# Side-chain chemistry at a minibinder interface with a nitrous oxide reduction protein

The site considered here, on a nitrous oxide reduction protein from Bacillaceae, poses a mixed chemical problem. Its loops present methionines, a tryptophan and exposed backbone, while acidic residues line a neighbouring loop and strand. A binder must cover the nonpolar groups while compensating the polar ones for the water they lose.

The target sequence, possibly one domain of the protein, is: MRKILVYFIGIIILSGCAGTQSFEPVEINPEIDVCEICNMSIAHENYATEIISSEGDVFKFDDIGCMVEFLEKDKSLAKDKVAKQFVRDSETGEWLELKDAFHAFHPEFWTPMANGIVTFKDQERAESYMKEQGKGELYNYERFLKHQWSWKQ

The starting minibinder, with 71 residues and three helices, is: GLSPRERQREEYAEKNAIKHPRIYRYIRIYTRKSRRYYRIARKTSNPIVRIIALTLARIYEKLVELLIALV

Predicted starting complex, target first:
């Protein structure tokens, strides 16, 4: 009885600790995770994005454009309550902060929600993608913030 | 005619739009509540608040597990 109780307590402690990281990205589970704005399953993990609020709440999206649309249109989270915005390198799946990311943009680039913004950890990888495609514009964070979203017109 | 962007979005939705949007909405709500109560438990110095917060966090965790079983 005492050994079984210690075993259950150990499992509970490990699960609890994993759930307390307020400003780290949370793993995507394609079976249950759904984009906050478009209600589609997050089937393409390398395009997934997340917002973490200053309260520690996590909001998940299937596309970088859905993340931006959420902040602009959905009033459930004020922009000054955003602590972190996470994006993924489209090739490696590595999480990175939006402010540190580079992007290749072209309206014909495939992305889950057809926004055409493909995200990379560094400039050289974004440039290589555009060279392979024969088209596109390089974005750093400053240029990304000036992007003309189709839903904003 | 649909624009190329509109066509891609329709094709994507055909494969990926969820069939139980209300259930998934509650999964998201209860997941956030569970995580919030775990954060309260971690930050509090009051042992009574910690026990209550951990209990609530685990209840919402179980509600999420039950909702996932419905989809």
């Amino acid at each position: 009885m005492r050994k079984i109780l210690v075993y259950f307590i150990g499992i509970i402690i490990l699960s609890g600790c994993a759930g307390t990281q307020s400003f780290e990205p949370v793993e995507i589970n394609p079976e249950i995770d759904v984009c906050e704005i478009c209600n589609m399953s997050i089937a393409h993990e390398n395009y997934a994005t997340e917002i973490i609020s200053s309260e520690g709440d996590v909001f998940k999206f299937d596309d970088i454009g859905c993340m931006v649309e959420f902040l602009e249109k959905d009033k459930s989270l004020a922009k000054d309550k955003v602590a972190k915005q996470f994006v993924r390198d489209s090739e490696t799946g590595e999480w990175l902060e939006l402010k540190d990311a580079f992007h290749a943009f072209h309206p014909e680039f495939w992305t889950p929600m057809a926004n055409g913004i493909v995200t990379f950890k560094d400039q050289e990888r974004a440039e290589s993608y555009m060279k392979e495609q024969g088209k596109g514009e390089l974005y750093n964070y400053e240029r990304f913030l000036k992007h003309q979203w189709s839903w904003k017109q | 005619g649909l624009s190329p962007r509109e066509r891609q979005r329709e094709e994507y939705a055909e494969k990926n739009a969820i069939k139980h949007p209300r259930i998934y909405r509650y999964i998201r709500i209860y997941t956030r509540k569970s995580r919030r109560y775990y954060r309260i438990a971690r930050k509090t110095s009051n042992p009574i608040v910690r026990i209550i917060a951990l209990t609530l966090a685990r209840i919402y965790e179980k509600l999420v597990e039950l909702l996932i079983a419905l989809v």

All structures and effects on binding are computed, not measured. Each mutant is compared with the parent sequence, meaning the best design so far, and mutations always refer to the binder.

## The loop around target M40 and the acidic patch

Given N16H, binding is expected to improve. At the end of helix 1, histidine keeps the backbone hydrogen bonds that asparagine makes with target S41 and also rests against target A43. This added packing plausibly explains the gain, and H16 enters the parent sequence.

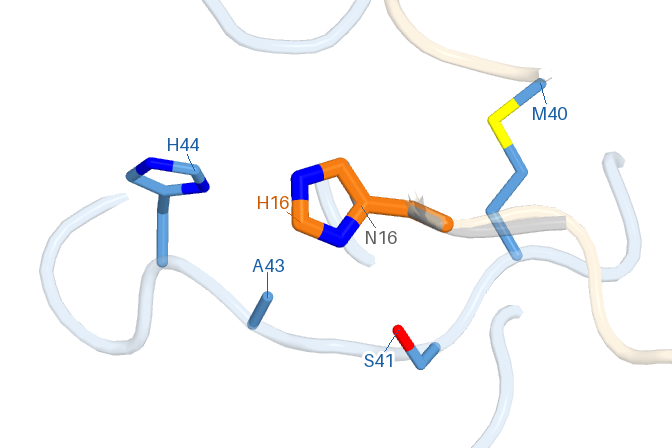
N16H beside target M40, S41, A43 and H44, with the old side chain gray, the new one orange and target residues blue. Here and below, any dashes link polar atoms that lie close in one sampled model; the text counts only contacts that most of the models share.

When K43H is introduced, predicted binding is essentially unchanged. This helix 2 lysine has no stable partner, and histidine only grazes target G19, suggesting a peripheral position. K43 stays.

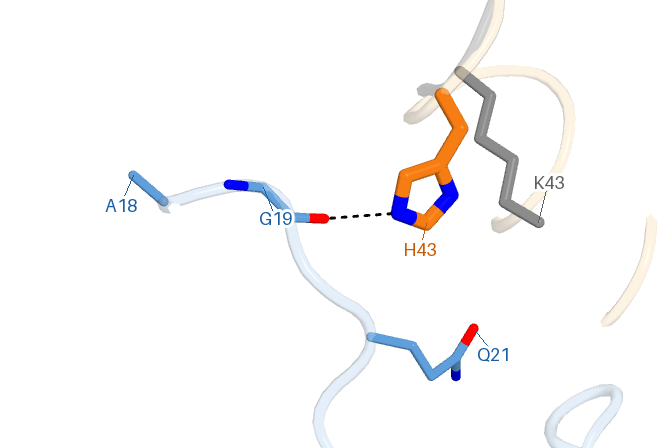
K43H near target A18, G19 and Q21.

For A13Q, R28Y, R32L and K43L together, the predicted change in binding is a large decrease, and no reliable bound arrangement emerges. In the parent sequence, A13 touches target M40, while R28 and R32 both form salt bridges with target E36. Removing both partners of that carboxylate is a likely cost, although no mutation is isolated.

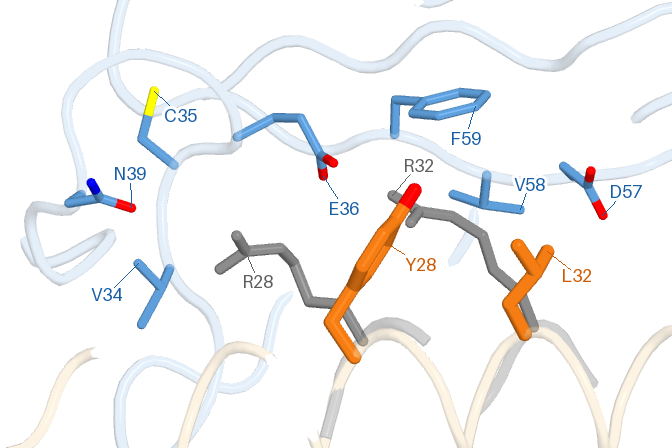
R28Y and R32L, superposed on the parent pose, near target E36, D57 and F59.

I18P appears detrimental to modelled binding. The loop isoleucine contacts target V34, N39 and S41 and shares a backbone hydrogen bond with N39. Proline, which lacks an amide hydrogen, loses that bond and the S41 contact. In this background, new contacts elsewhere apparently fail to compensate, and I18 stays.

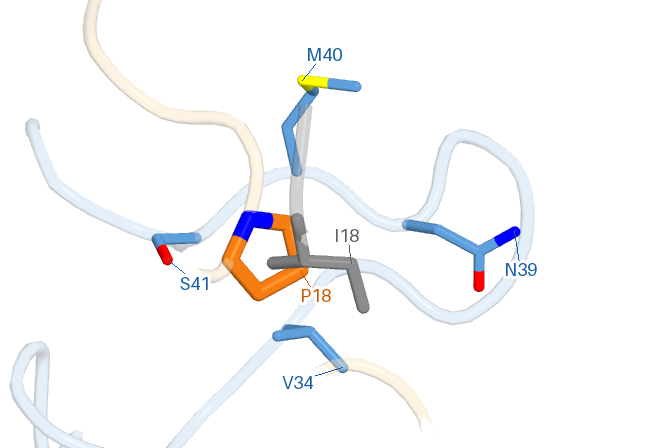
I18P beside target V34, N39, M40 and S41.

Against the parent sequence, R5Q, R9Y, R32F and R36Y are predicted to make a far poorer binder, with no dependable pose. Binder R5 and R9 normally hydrogen-bond to the backbone of target A114 and M113, respectively, while R32 pairs with target E36, and R36 with target E55 and D57. Losing these arginines may loosen both helices at once.

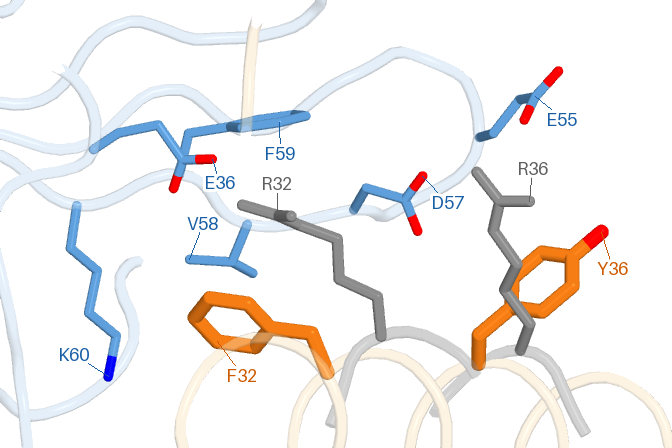
R32F and R36Y, superposed on the parent pose, near target E36, E55, D57 and F59.

Given Q8F and R32F, binding is expected to be greatly diminished, and the mutant cannot be placed with confidence. Binder Q8 hydrogen-bonds to the backbone of target T111, and R32 to that of target V58, besides forming its salt bridge. A phenyl ring can neither donate such bonds nor supply charge, so either mutation could be responsible.

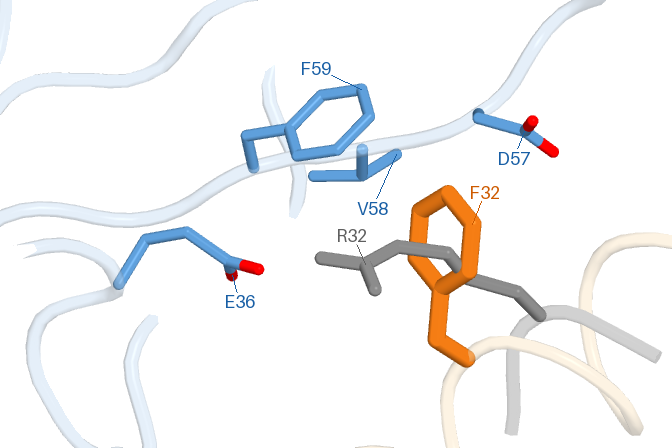
R32F, superposed on the parent pose, beside target E36, D57, V58 and F59.

When H16R and R39A are introduced, predicted binding is greatly weakened and the pose becomes uncertain. Alanine cannot reproduce the salt bridge from binder R39 to target D57, or its hydrogen bonds to the backbone of target E55 and G56. Replacing the histidine ring beside target A43 may also contribute.

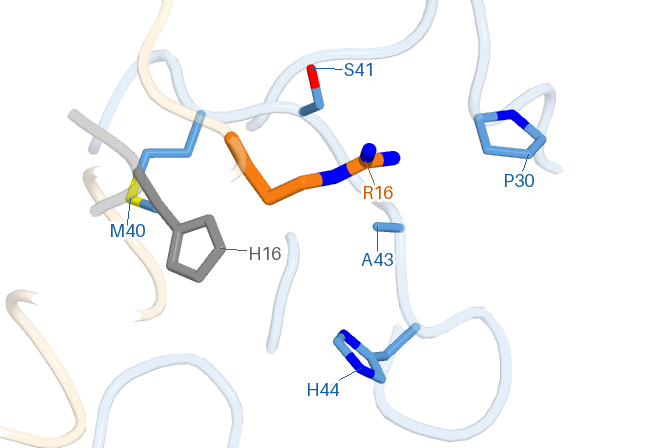
H16R near target M40, S41, A43 and H44.

For H16Y with A17R, the predicted change in binding is an increase. Tyrosine retains the backbone pairing with target S41 and extends its packing from target A43 to M40 and H44. Arginine lies against target M40, which alanine only brushes. Fuller coverage of this loop probably helps, though the credit cannot be divided. Both mutations join the parent sequence.

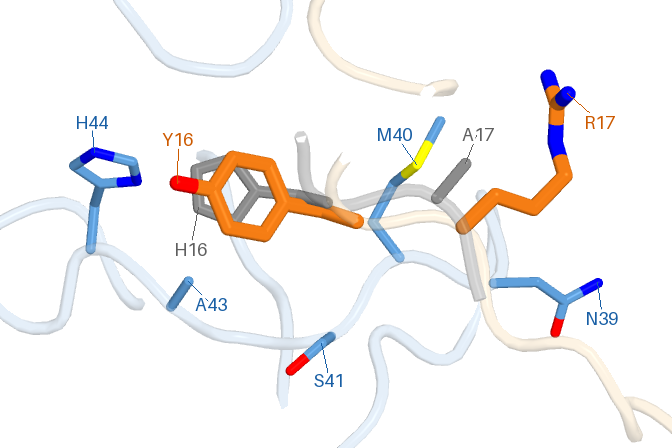
H16Y and A17R beside target N39, M40, S41, A43 and H44.

## The loop around target P112 and the flanking contacts

The combination of R5F, Y16F, R39Q and K43R appears highly detrimental to modelled binding, leaving no trustworthy pose. Binder R5 ordinarily hydrogen-bonds to the backbone of target A114, and R39 pairs with target D57. Losing these arginines seems a likelier cause than the conservative changes at 16 and 43, but the effects are not separated.

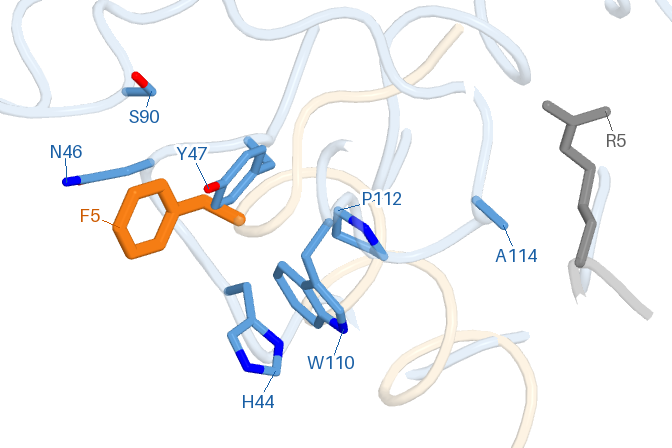
R5F, superposed on the parent pose, near target W110, P112 and A114.

Relative to the parent sequence, R9E, P21A, R36M and V49T are predicted to give a much poorer binder, again without a settled pose. Binder P21 and V49 make little or no target contact. Suspicion therefore falls on the charge reversal beside target M113 and the lost salt bridges to target E55 and D57, although effects on the binder's fold remain possible.

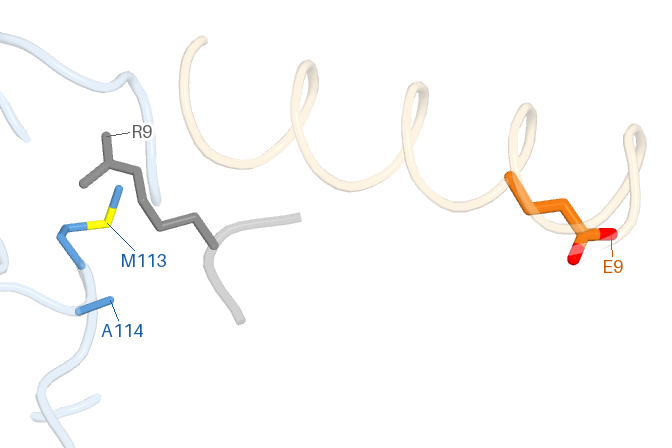
R9E, superposed on the parent pose, beside target M113 and A114.

Given Y12L alone, binding is expected to fall sharply. The tyrosine spans two target loops, touching M40, H44, W110, P112 and M113 and hydrogen-bonding to H44. Of these, leucine reaches only P112. Hydrophobicity alone thus seems insufficient, and the position probably needs the ring's reach, its hydroxyl, or both.

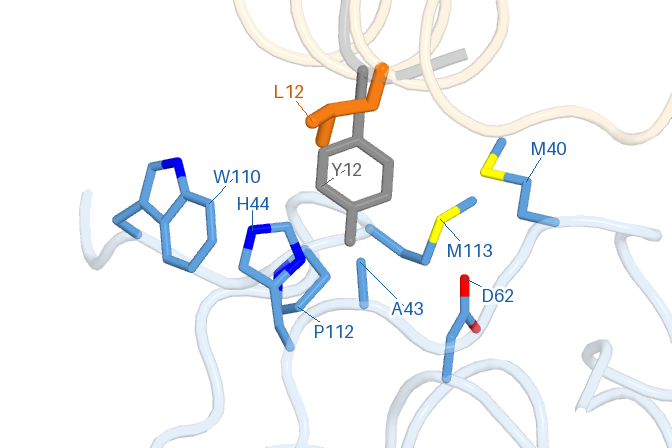
Y12L among target M40, H44, W110, P112 and M113.

When Y24L is introduced, predicted binding is weakened. Both side chains contact target I32 and V34, so the local partners do not explain the result. Elsewhere, binder R17 loses its packing with target M40, I18 its backbone bond to target N39, and R36 its salt bridge to target E55, which may reflect a small shift in seating. Y24 stays.

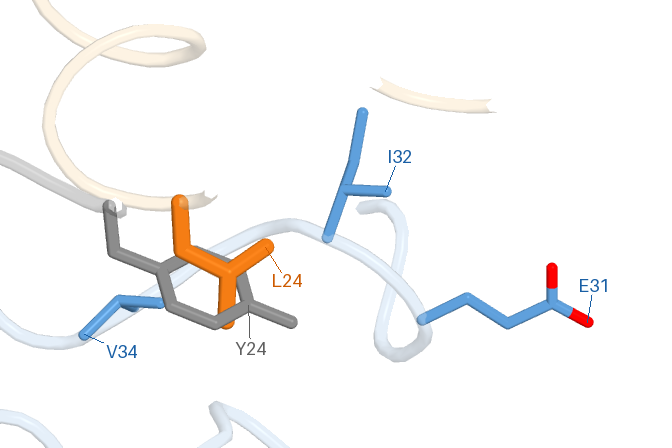
Y24L beside target E31, I32 and V34.

For R9I, Y12L, I18E and K43E, the predicted change in binding is a large decrease. The binder adopts a different pose, in which none of the new residues holds a stable target contact. Y12L is already damaging alone, and placing a carboxylate where isoleucine meets target V34 may compound the loss.

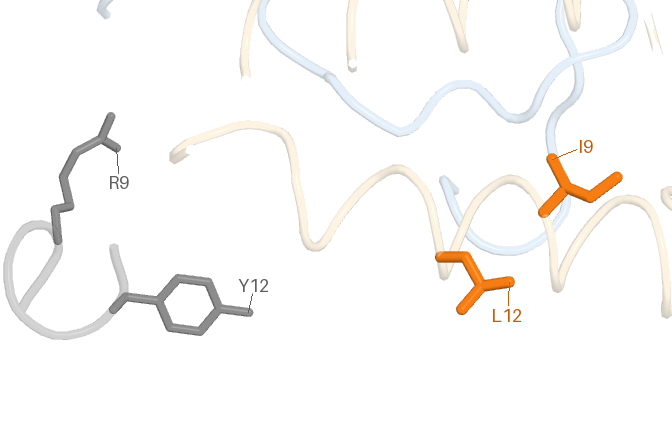
Y12L and R9I, with the parent binder superposed on the new pose and no target residue near enough to draw.

R9D with R32L appears strongly detrimental to modelled binding, and no convincing complex results. The mutations remove the arginines that engage target M113 and E36. They also make the binder less positive, which should suit this acidic site poorly.

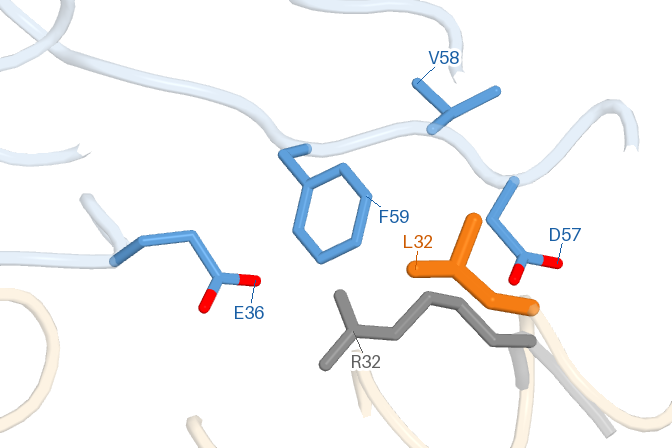
R32L, superposed on the parent pose, near target E36, D57, V58 and F59.

## The surfaces around target W110, V34 and M113

Against the parent sequence, Q8H, I18P, Y24L and K62F are predicted to make a better binder. H8 preserves glutamine's contacts with target T111 and A114, adding packing against target W110 and a hydrogen bond to the backbone of target P112. P18 keeps target V34 but exchanges N39 for M40, L24 still meets target I32 and V34, and position 62 remains without a steady partner.

Because I18P and Y24L are each unfavourable alone in their earlier backgrounds, Q8H is the most plausible source of the gain. No mutant isolates it, however, and the effects need not be additive. All four mutations are carried forward.

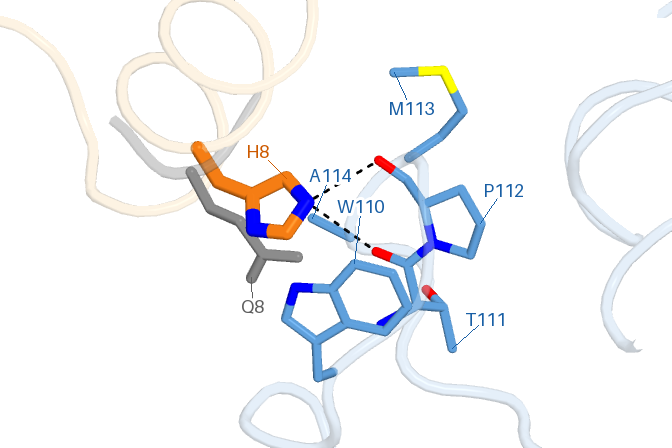
Q8H beside target W110, T111, P112, M113 and A114.

Given R9L, binding is expected to remain about the same. Leucine keeps the packing against target M113 but gives up the hydrogen bond to its backbone, while binder R5 loses a bond to target N115. Nonpolar contact may therefore suffice at position 9. The parent sequence retains R9.

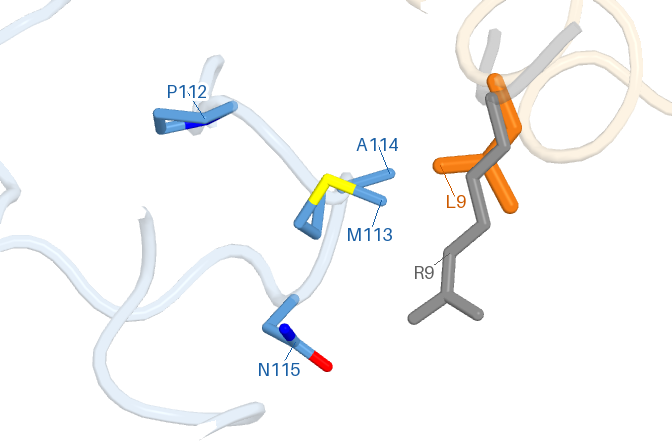
R9L near target P112, M113, A114 and N115.

## The interface as a whole

The best design carries Q8H, N16Y (by way of histidine), A17R, I18P, Y24L and K62F. It is predicted to bind far better than the starting design, with a confidently modelled interface.

Its sequence is: GLSPRERHREEYAEKYRPKHPRILRYIRIYTRKSRRYYRIARKTSNPIVRIIALTLARIYEFLVELLIALV

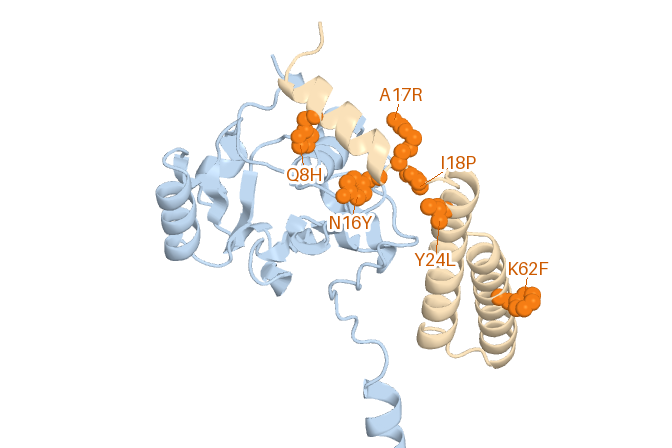
The final complex, with the target pale blue, the binder pale orange and side chains that differ from the start as orange spheres.

The predictions favour aromatic side chains with polar groups along helix 1. The clearest case is binder Y12, which bridges the target's M40 and P112 loops and is not replaceable by leucine. Position 16 benefits from histidine or, alongside R17, tyrosine, with its backbone paired to target S41. Histidine at 8 appears to suit target W110 and the adjoining backbone. Binder positions 18 and 24 supply nonpolar cover around target V34, though proline and leucine there succeed only in combination with other mutations. Position 9 tolerates leucine, and 43 histidine.

On helix 2, the predictions favour arginines at 28, 32, 36 and 39, facing target E36, E55 and D57. Every mutant lacking any of them fares far worse, although each also carries other mutations. The changes to avoid are thus neutralising this basic face, shrinking Y12 and, more tentatively, introducing acidic residues at the interface.